# Side-chain replacements in a minibinder against the RNA-binding protein KhpA

The binder covered a largely helical surface of KhpA, an RNA-binding protein from the Terrabacteria group. This surface combined aliphatic side chains from the N-terminal helix, an alanine-rich face of a later helix, and a basic patch around a glycine-containing loop. The 88-residue minibinder met it with strands and loops.

Target sequence: MEALIKTIVKPLVENPDKISVEVREESNKMIYHLTVHPEDVGKVIGKNGRIAKAIRTVVYAANSDSKKRIFLDIM

Starting binder sequence: SNPKAVEIIRNGEVQKRFRLDPEIREKDGKTIRRFDLYEEDDPFYNDPDAVYGELVIDGDDVEIVLVFPELKKRAVIPELKNDFRLVN

Backbone model:
């Protein structure tokens, strides 16, 4: 999952070495915290959130764990 | 016949289905099929800058690509290569 998120985000940003994905497991969900360089946040969100929505669509569809919901938090 | 959708399959189950554009393109000897990431009732469906996908087909090899018109960028996603299925 982390590798998938990084693969999508790396070509979109100017500072790929600042990409970090941290995972936190809670009782019924997995939270992936994506951090990028502050200059790149807008590129990952996109105008009207269109890029963030596309990333979430692919990442959520790729989730193989039907018992836990996943959330992608982009900062 | 000509496939009309692509599905993401995980653990033998369909997770998501995307509409394939009926236009089939050819470039450099490869077949390119565009797919939408959004359903027809989604506000982003008709957005000219909406992110979309491409299947780049070269014989038995298929690449999954996300295309980002807003940024003029593309992301090749090898992690999903075996998780996509074309559907009639």

All structures and effects on binding were computational predictions, and none was measured. Each step was made on, and compared with, the best design so far, called the incumbent.

## Step 1: Phe84Leu

Phe84Leu was predicted to strengthen binding and entered the incumbent. Neither side chain at this strand position made steady contact with the target, and binder Glu70 stopped packing against target Arg50. The contacts did not explain the gain.

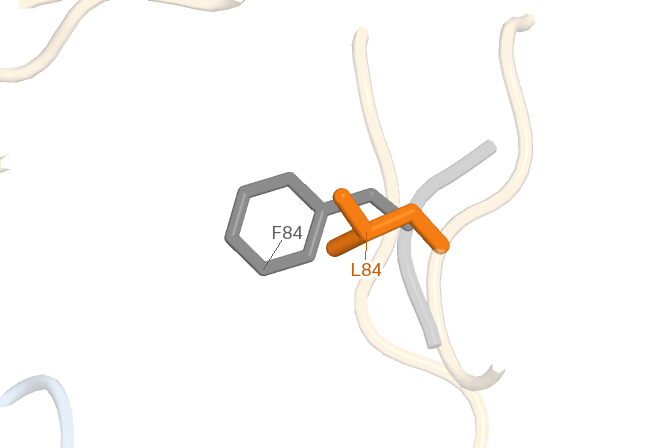
Phe84Leu, with the old side chain gray and the new one orange; target residues, blue in close-ups, lay too far away to be drawn. Throughout, dashed lines are the polar contacts of just the one model drawn; some don't hold up in repeat predictions, and the text doesn't count them.

## Step 2: Val76Ile

Val76Ile left predicted binding about the same and was not kept. Both residues only grazed target Thr7 from their strand, so the added carbon apparently found little to cover.

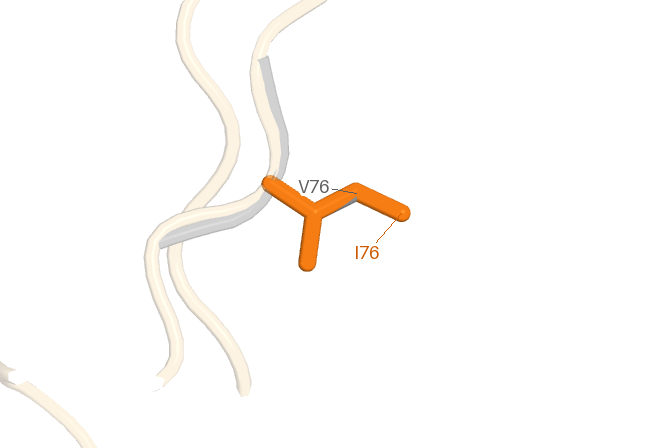
Val76Ile, with no target residue near enough to draw.

## Step 3: Ile8Lys/Tyr38Trp/Asp42Phe

Ile8Lys/Tyr38Trp/Asp42Phe was predicted to weaken binding and was discarded. In the binder's first strand, Lys8 only brushed target Ala61, against which isoleucine had packed. Loop residue Trp38 stayed against target Lys53 but lacked tyrosine's hydrogen bond to the target Arg50 backbone, while Phe42 gave up the salt bridge to target Lys53. Binder Arg10 and Asn11 also lost hydrogen bonds to the target backbone. These polar losses plausibly mattered, although no replacement could be blamed alone.

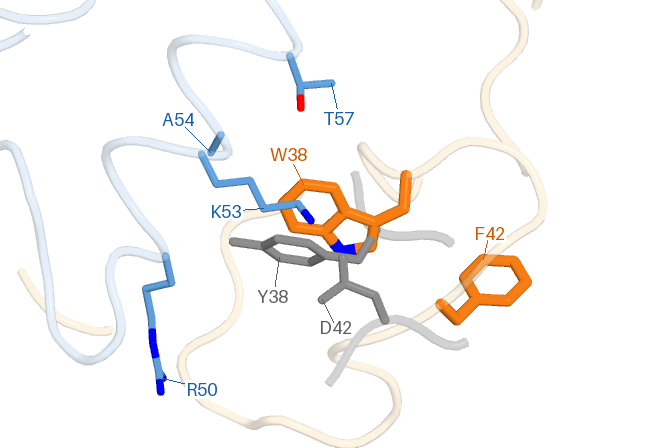
Tyr38Trp and Asp42Phe beside target Arg50, Lys53, Ala54 and Thr57.

## Step 4: Asn11Phe/Asp42Glu/Glu79Gly

Weaker binding was predicted for Asn11Phe/Asp42Glu/Glu79Gly, so the incumbent stood. Among these loop residues, Glu42 preserved the salt bridge to target Lys53. Phe11 traded a hydrogen bond to the target Ser64 backbone for packing along target Ser64 to Ser66, and binder Arg10 lost its contacts. Gly79, lacking a side chain, left target Leu4 and Thr7. Either edge of the interface could have caused the decline.

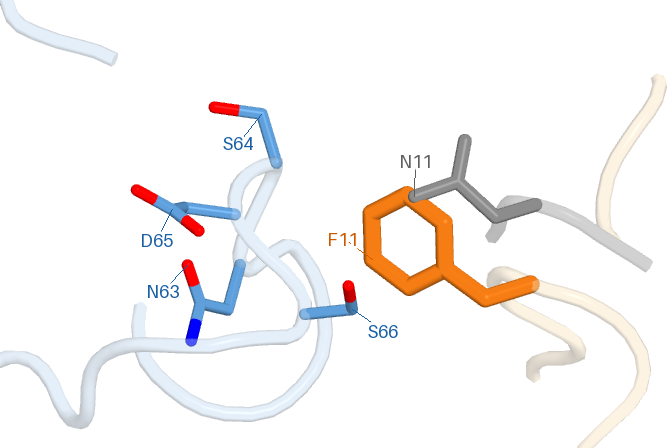
Asn11Phe beside target Asn63, Ser64, Asp65 and Ser66.

## Step 5: Leu80Lys

Leu80Lys was predicted to weaken binding and was dropped. The loop leucine had lain loosely against target Leu4, Val58 and Ala62, whereas lysine made no lasting contact. Binder Ile8 and Gln15 also lost their packing against target Ala61, as did binder Glu79 against target Leu4. A charge beside this nonpolar patch may have unsettled the surrounding fit.

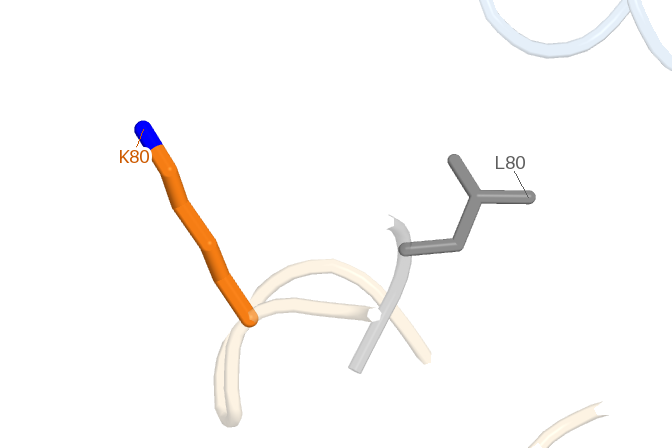
Leu80Lys, with the old binder laid onto the new pose and no target residue near enough to draw.

## Step 6: Tyr38Lys/Val51Leu/Ile77Met

Predicted binding weakened sharply with Tyr38Lys/Val51Leu/Ile77Met, which was rejected. In the binder's loops, Lys38 lost tyrosine's hold on target Arg50 and Lys53, perhaps repelled by their like charges, and Leu51 kept target Ala54 but lost target Ile51. Met77 reached beyond target Ile8 to Leu4 and Thr7, yet this broader packing did not rescue the combination.

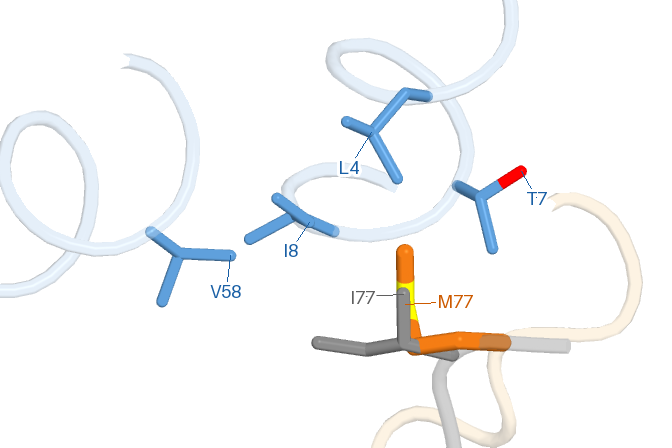
Ile77Met beside target Leu4, Thr7, Ile8 and Val58.

## Step 7: Gln15Lys/Ala50Gly

Gln15Lys/Ala50Gly was predicted to strengthen binding, and both replacements were carried forward. Strand residue Lys15 lay against target Ala61 as glutamine had, and loop residue Gly50 still only skimmed target Arg50. Binder Tyr38 gained packing against target Ala54 as binder Leu37 lost it, and binder Phe44 reached target Gly49. A small resettling of the loop may have helped, but neither replacement was isolated.

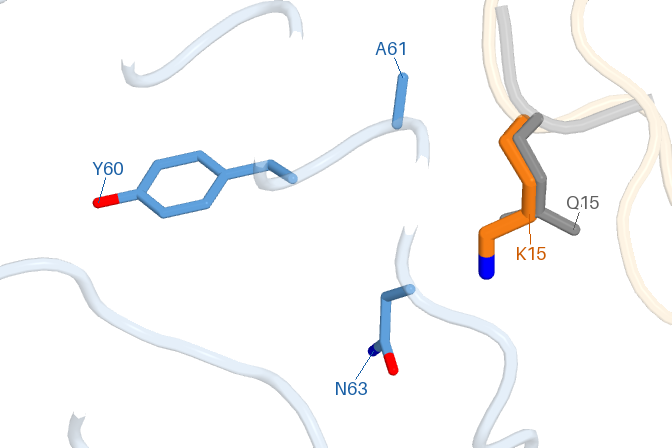
Gln15Lys beside target Tyr60, Ala61 and Asn63.

## Step 8: Leu37Ala/Glu70Asp

The loop pair Leu37Ala/Glu70Asp was predicted to weaken binding greatly and was set aside. Binder Glu70 had stretched across target Gly46, Lys47 and Ile51 and hydrogen-bonded to the Lys47 backbone. The shorter aspartate lost these contacts while retaining the salt bridge to target Arg50, suggesting that reach mattered beyond charge. Binder Ala37 engaged target Ala54 and Thr57 more closely than leucine had, but its share in the outcome was unresolved.

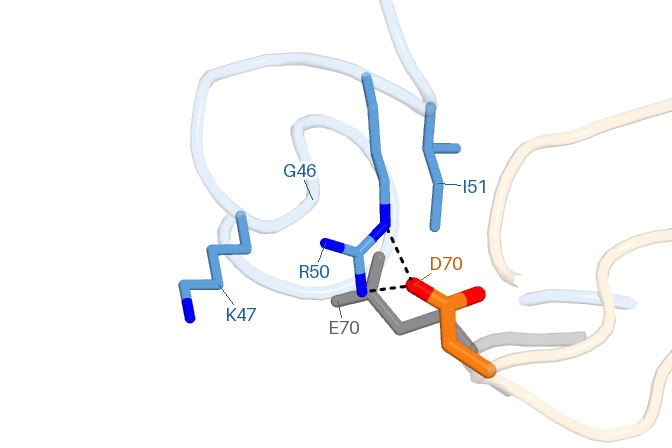
Glu70Asp beside target Gly46, Lys47, Arg50 and Ile51.

## Step 9: Phe44Ser/Glu70His

Much weaker binding was predicted for Phe44Ser/Glu70His, and the incumbent remained. The ring of binder Phe44 had covered target Asn48, Gly49, Arg50 and Lys53, whereas serine merely brushed Arg50. Binder His70 also only grazed that arginine, without glutamate's salt bridge or hydrogen bond. Together they appeared to loosen the hold on the target's basic patch.

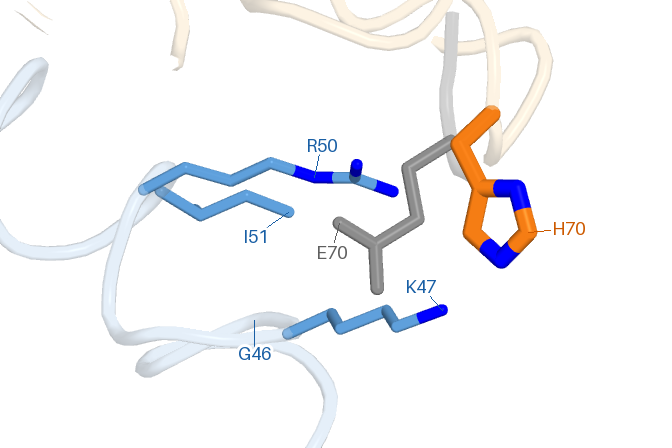
Glu70His beside target Gly46, Lys47, Arg50 and Ile51.

## Step 10: Arg10Met/Phe44Tyr

Arg10Met/Phe44Tyr made little difference to predicted binding and was not adopted. Strand residue Met10 packed along target Ala62 to Ser64 without arginine's hydrogen bond to the Ala62 backbone. Binder Tyr44 preserved the ring contacts and added a hydrogen bond to the target Asn48 backbone. Either both replacements were tolerated or their effects cancelled.

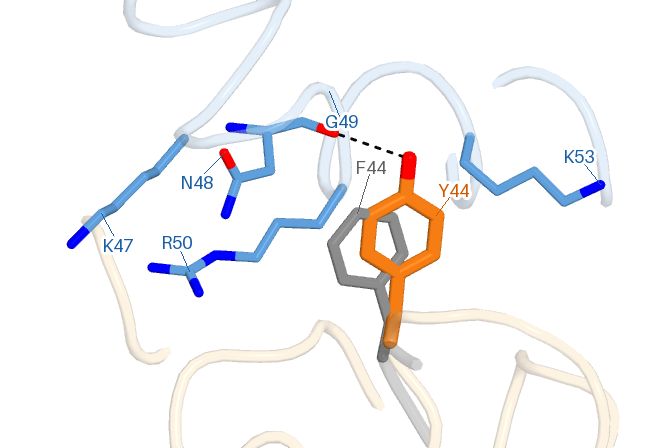
Phe44Tyr beside target Lys47, Asn48, Gly49, Arg50 and Lys53.

## Step 11: Tyr38Leu/Ile77Tyr

Tyr38Leu/Ile77Tyr was predicted to weaken binding markedly and was discarded. Binder Leu38 still met target Lys53 but had no hydroxyl to offer the Arg50 backbone, and binder Phe44 lost target Gly49 and Lys53. Binder Tyr77 added contacts with target Leu4 and Val58, including a hydrogen bond to the latter's backbone. Lost anchoring at binder position 38 and excess bulk at 77 were both possible causes.

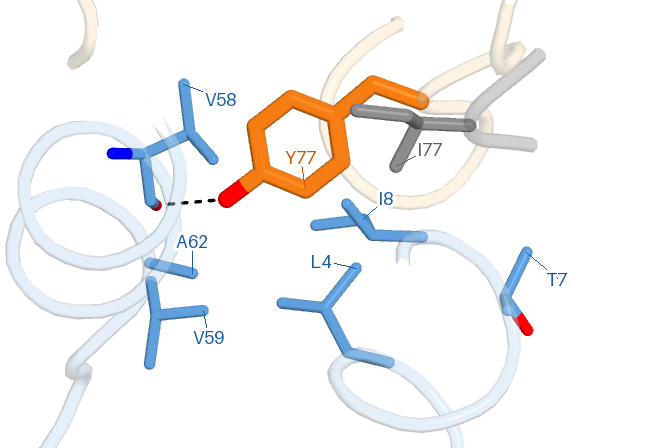
Ile77Tyr beside target Leu4, Thr7, Ile8, Val58, Val59 and Ala62.

## Step 12: Leu66Trp/Arg74Trp

With Leu66Trp/Arg74Trp, predicted binding fell steeply, and neither strand replacement was kept. Binder Leu66 had bridged target Ile8 and Val58 on separate helices. Tryptophan instead met target Ala54 and Val58, and binder Ala75 also lost target Ile8, suggesting that the indole was too large for this space. Binder position 74 stayed in marginal contact with target Pro11.

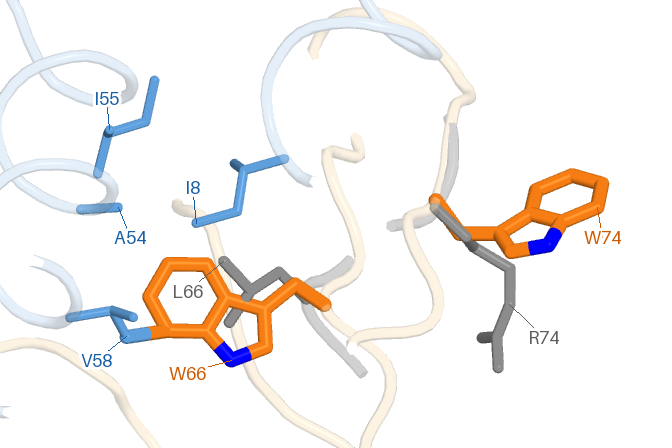
Leu66Trp and Arg74Trp with target Ile8, Ala54, Ile55 and Val58.

## Step 13: Asp36Pro/Asp41Asn/Ile64Leu

Stronger binding was predicted for Asp36Pro/Asp41Asn/Ile64Leu, which became the incumbent. None of these positions steadily touched the target before or after, so the contacts offered no explanation. Proline might have stiffened its loop, or leucine adjusted packing around its strand, but the individual contributions were unknown.

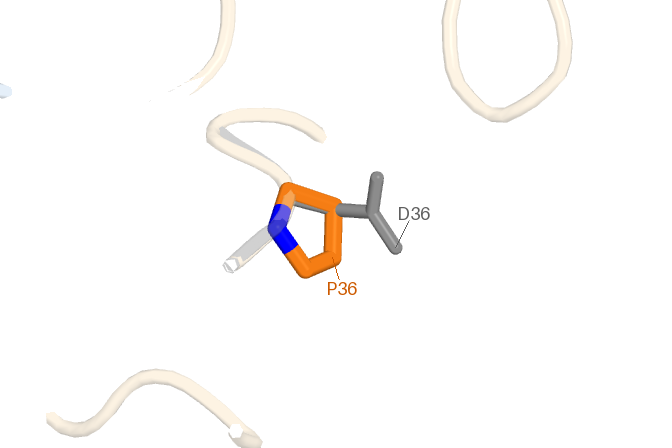
Asp36Pro, with no target residue near enough to draw.

## Step 14: Asp49Gln

Predicted binding was essentially unchanged by Asp49Gln, and aspartate stayed. This loop residue exchanged its salt bridge with target Arg50 for a hydrogen bond from its own backbone. Binder Asp47 and Glu70 also paired with that arginine, which may have made the charge dispensable.

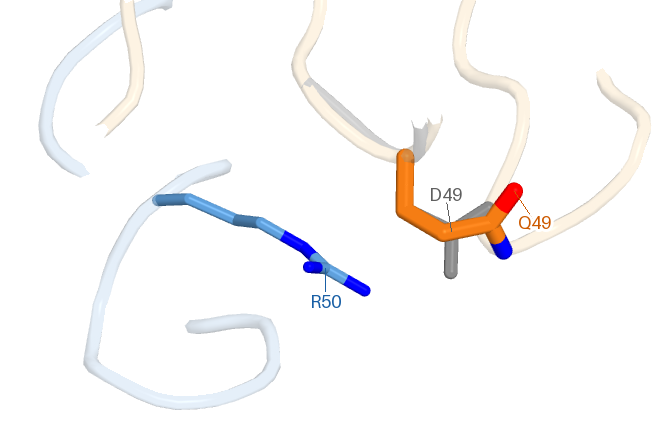
Asp49Gln beside target Arg50.

## Step 15: Lys15Phe/Tyr38Asn/Ile77Leu

Lys15Phe/Tyr38Asn/Ile77Leu was predicted to weaken binding severely and was rejected. Binder Phe15 lay against target Asn63 and Ser64, losing lysine's packing against Ala61 and its hydrogen bond to the Asn63 backbone. Binder Leu77 kept target Ile8 and added Leu4. The short Asn38 reproduced neither tyrosine's packing nor its bond to the target Arg50 backbone, a loss of anchoring that plausibly contributed.

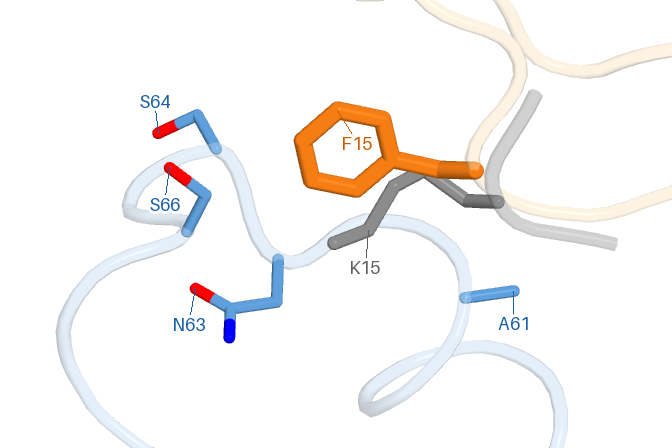
Lys15Phe beside target Ala61, Asn63, Ser64 and Ser66.

## Step 16: Ala75Tyr

Ala75Tyr was predicted to weaken binding greatly, so alanine was retained. Its methyl group had rested against target Ile8, whereas tyrosine met target Pro11 instead, and binder Lys73 gained a hydrogen bond to that proline's backbone. The ring probably could not fit where the binder strand approached the target helix.

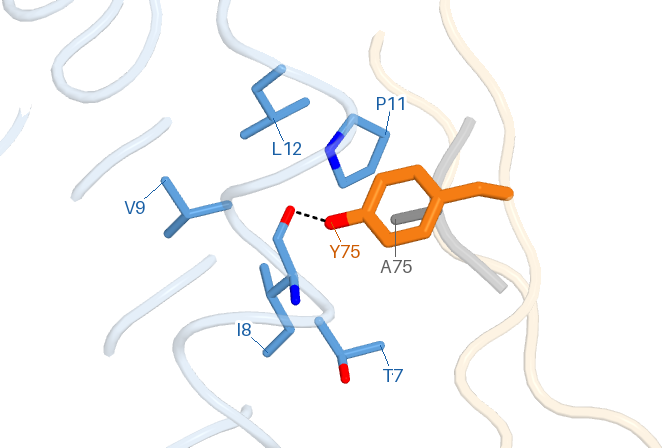
Ala75Tyr beside target Thr7, Ile8, Val9, Pro11 and Leu12.

## Step 17: Leu37Tyr

A large loss of predicted binding followed Leu37Tyr, which was not kept. Leucine had packed against target Ala54. Tyrosine added target Thr57 and Val58 and hydrogen-bonded to the helix backbone, but binder Lys16, Phe18 and Tyr38 lost their packing against target Ala61, Thr57 and Ala54, respectively. The larger side chain seemed to gain contacts at its neighbours' expense.

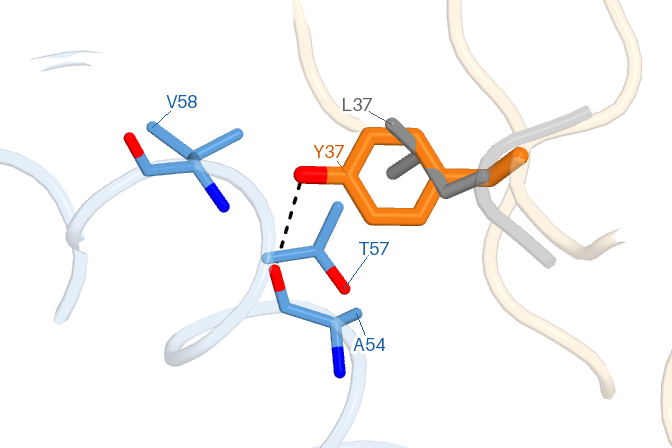
Leu37Tyr beside target Ala54, Thr57 and Val58.

## The final design and what the predictions favored

The best design emerged from step 13 and carried Gln15Lys/Asp36Pro/Asp41Asn/Ala50Gly/Ile64Leu/Phe84Leu. It was predicted to bind far more strongly than the starting design, through a confidently modelled interface.

Final binder sequence: SNPKAVEIIRNGEVKKRFRLDPEIREKDGKTIRRFPLYEENDPFYNDPDGVYGELVIDGDDVELVLVFPELKKRAVIPELKNDLRLVN

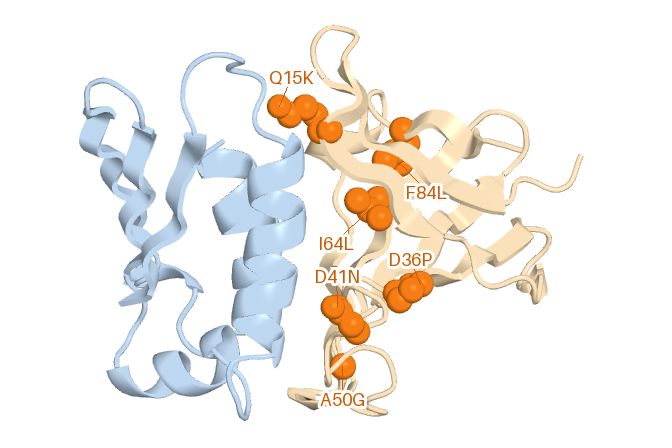
The final complex, with the target pale blue, the binder pale orange and side chains differing from the start as orange spheres.

At the target's basic patch, the predictions favored binder Tyr38 for packing and hydrogen bonding, an aromatic ring at position 44, and the length and charge of Glu70. Binder Asp42 and Asp47 supplied further salt bridges. Every variant lacking Tyr38 or Glu70 fared worse, although each also carried other replacements.

Against the target helices, the predictions favored compact nonpolar binder residues: Leu37, Val51, Leu66, Ala75, Ile77 and Leu80, with the evidence clearest at positions 37, 75 and 80. Binder Phe18, Phe68 and Leu71 extended this packing but were never varied. Changes to avoid included tyrosine at 37 or 75, lysine at 80 and, less certainly, tryptophan at 66. Extra contacts from larger side chains were a poor guide to predicted binding, and the gains came from replacements at the margin of the interface or away from it that left its main contacts in place.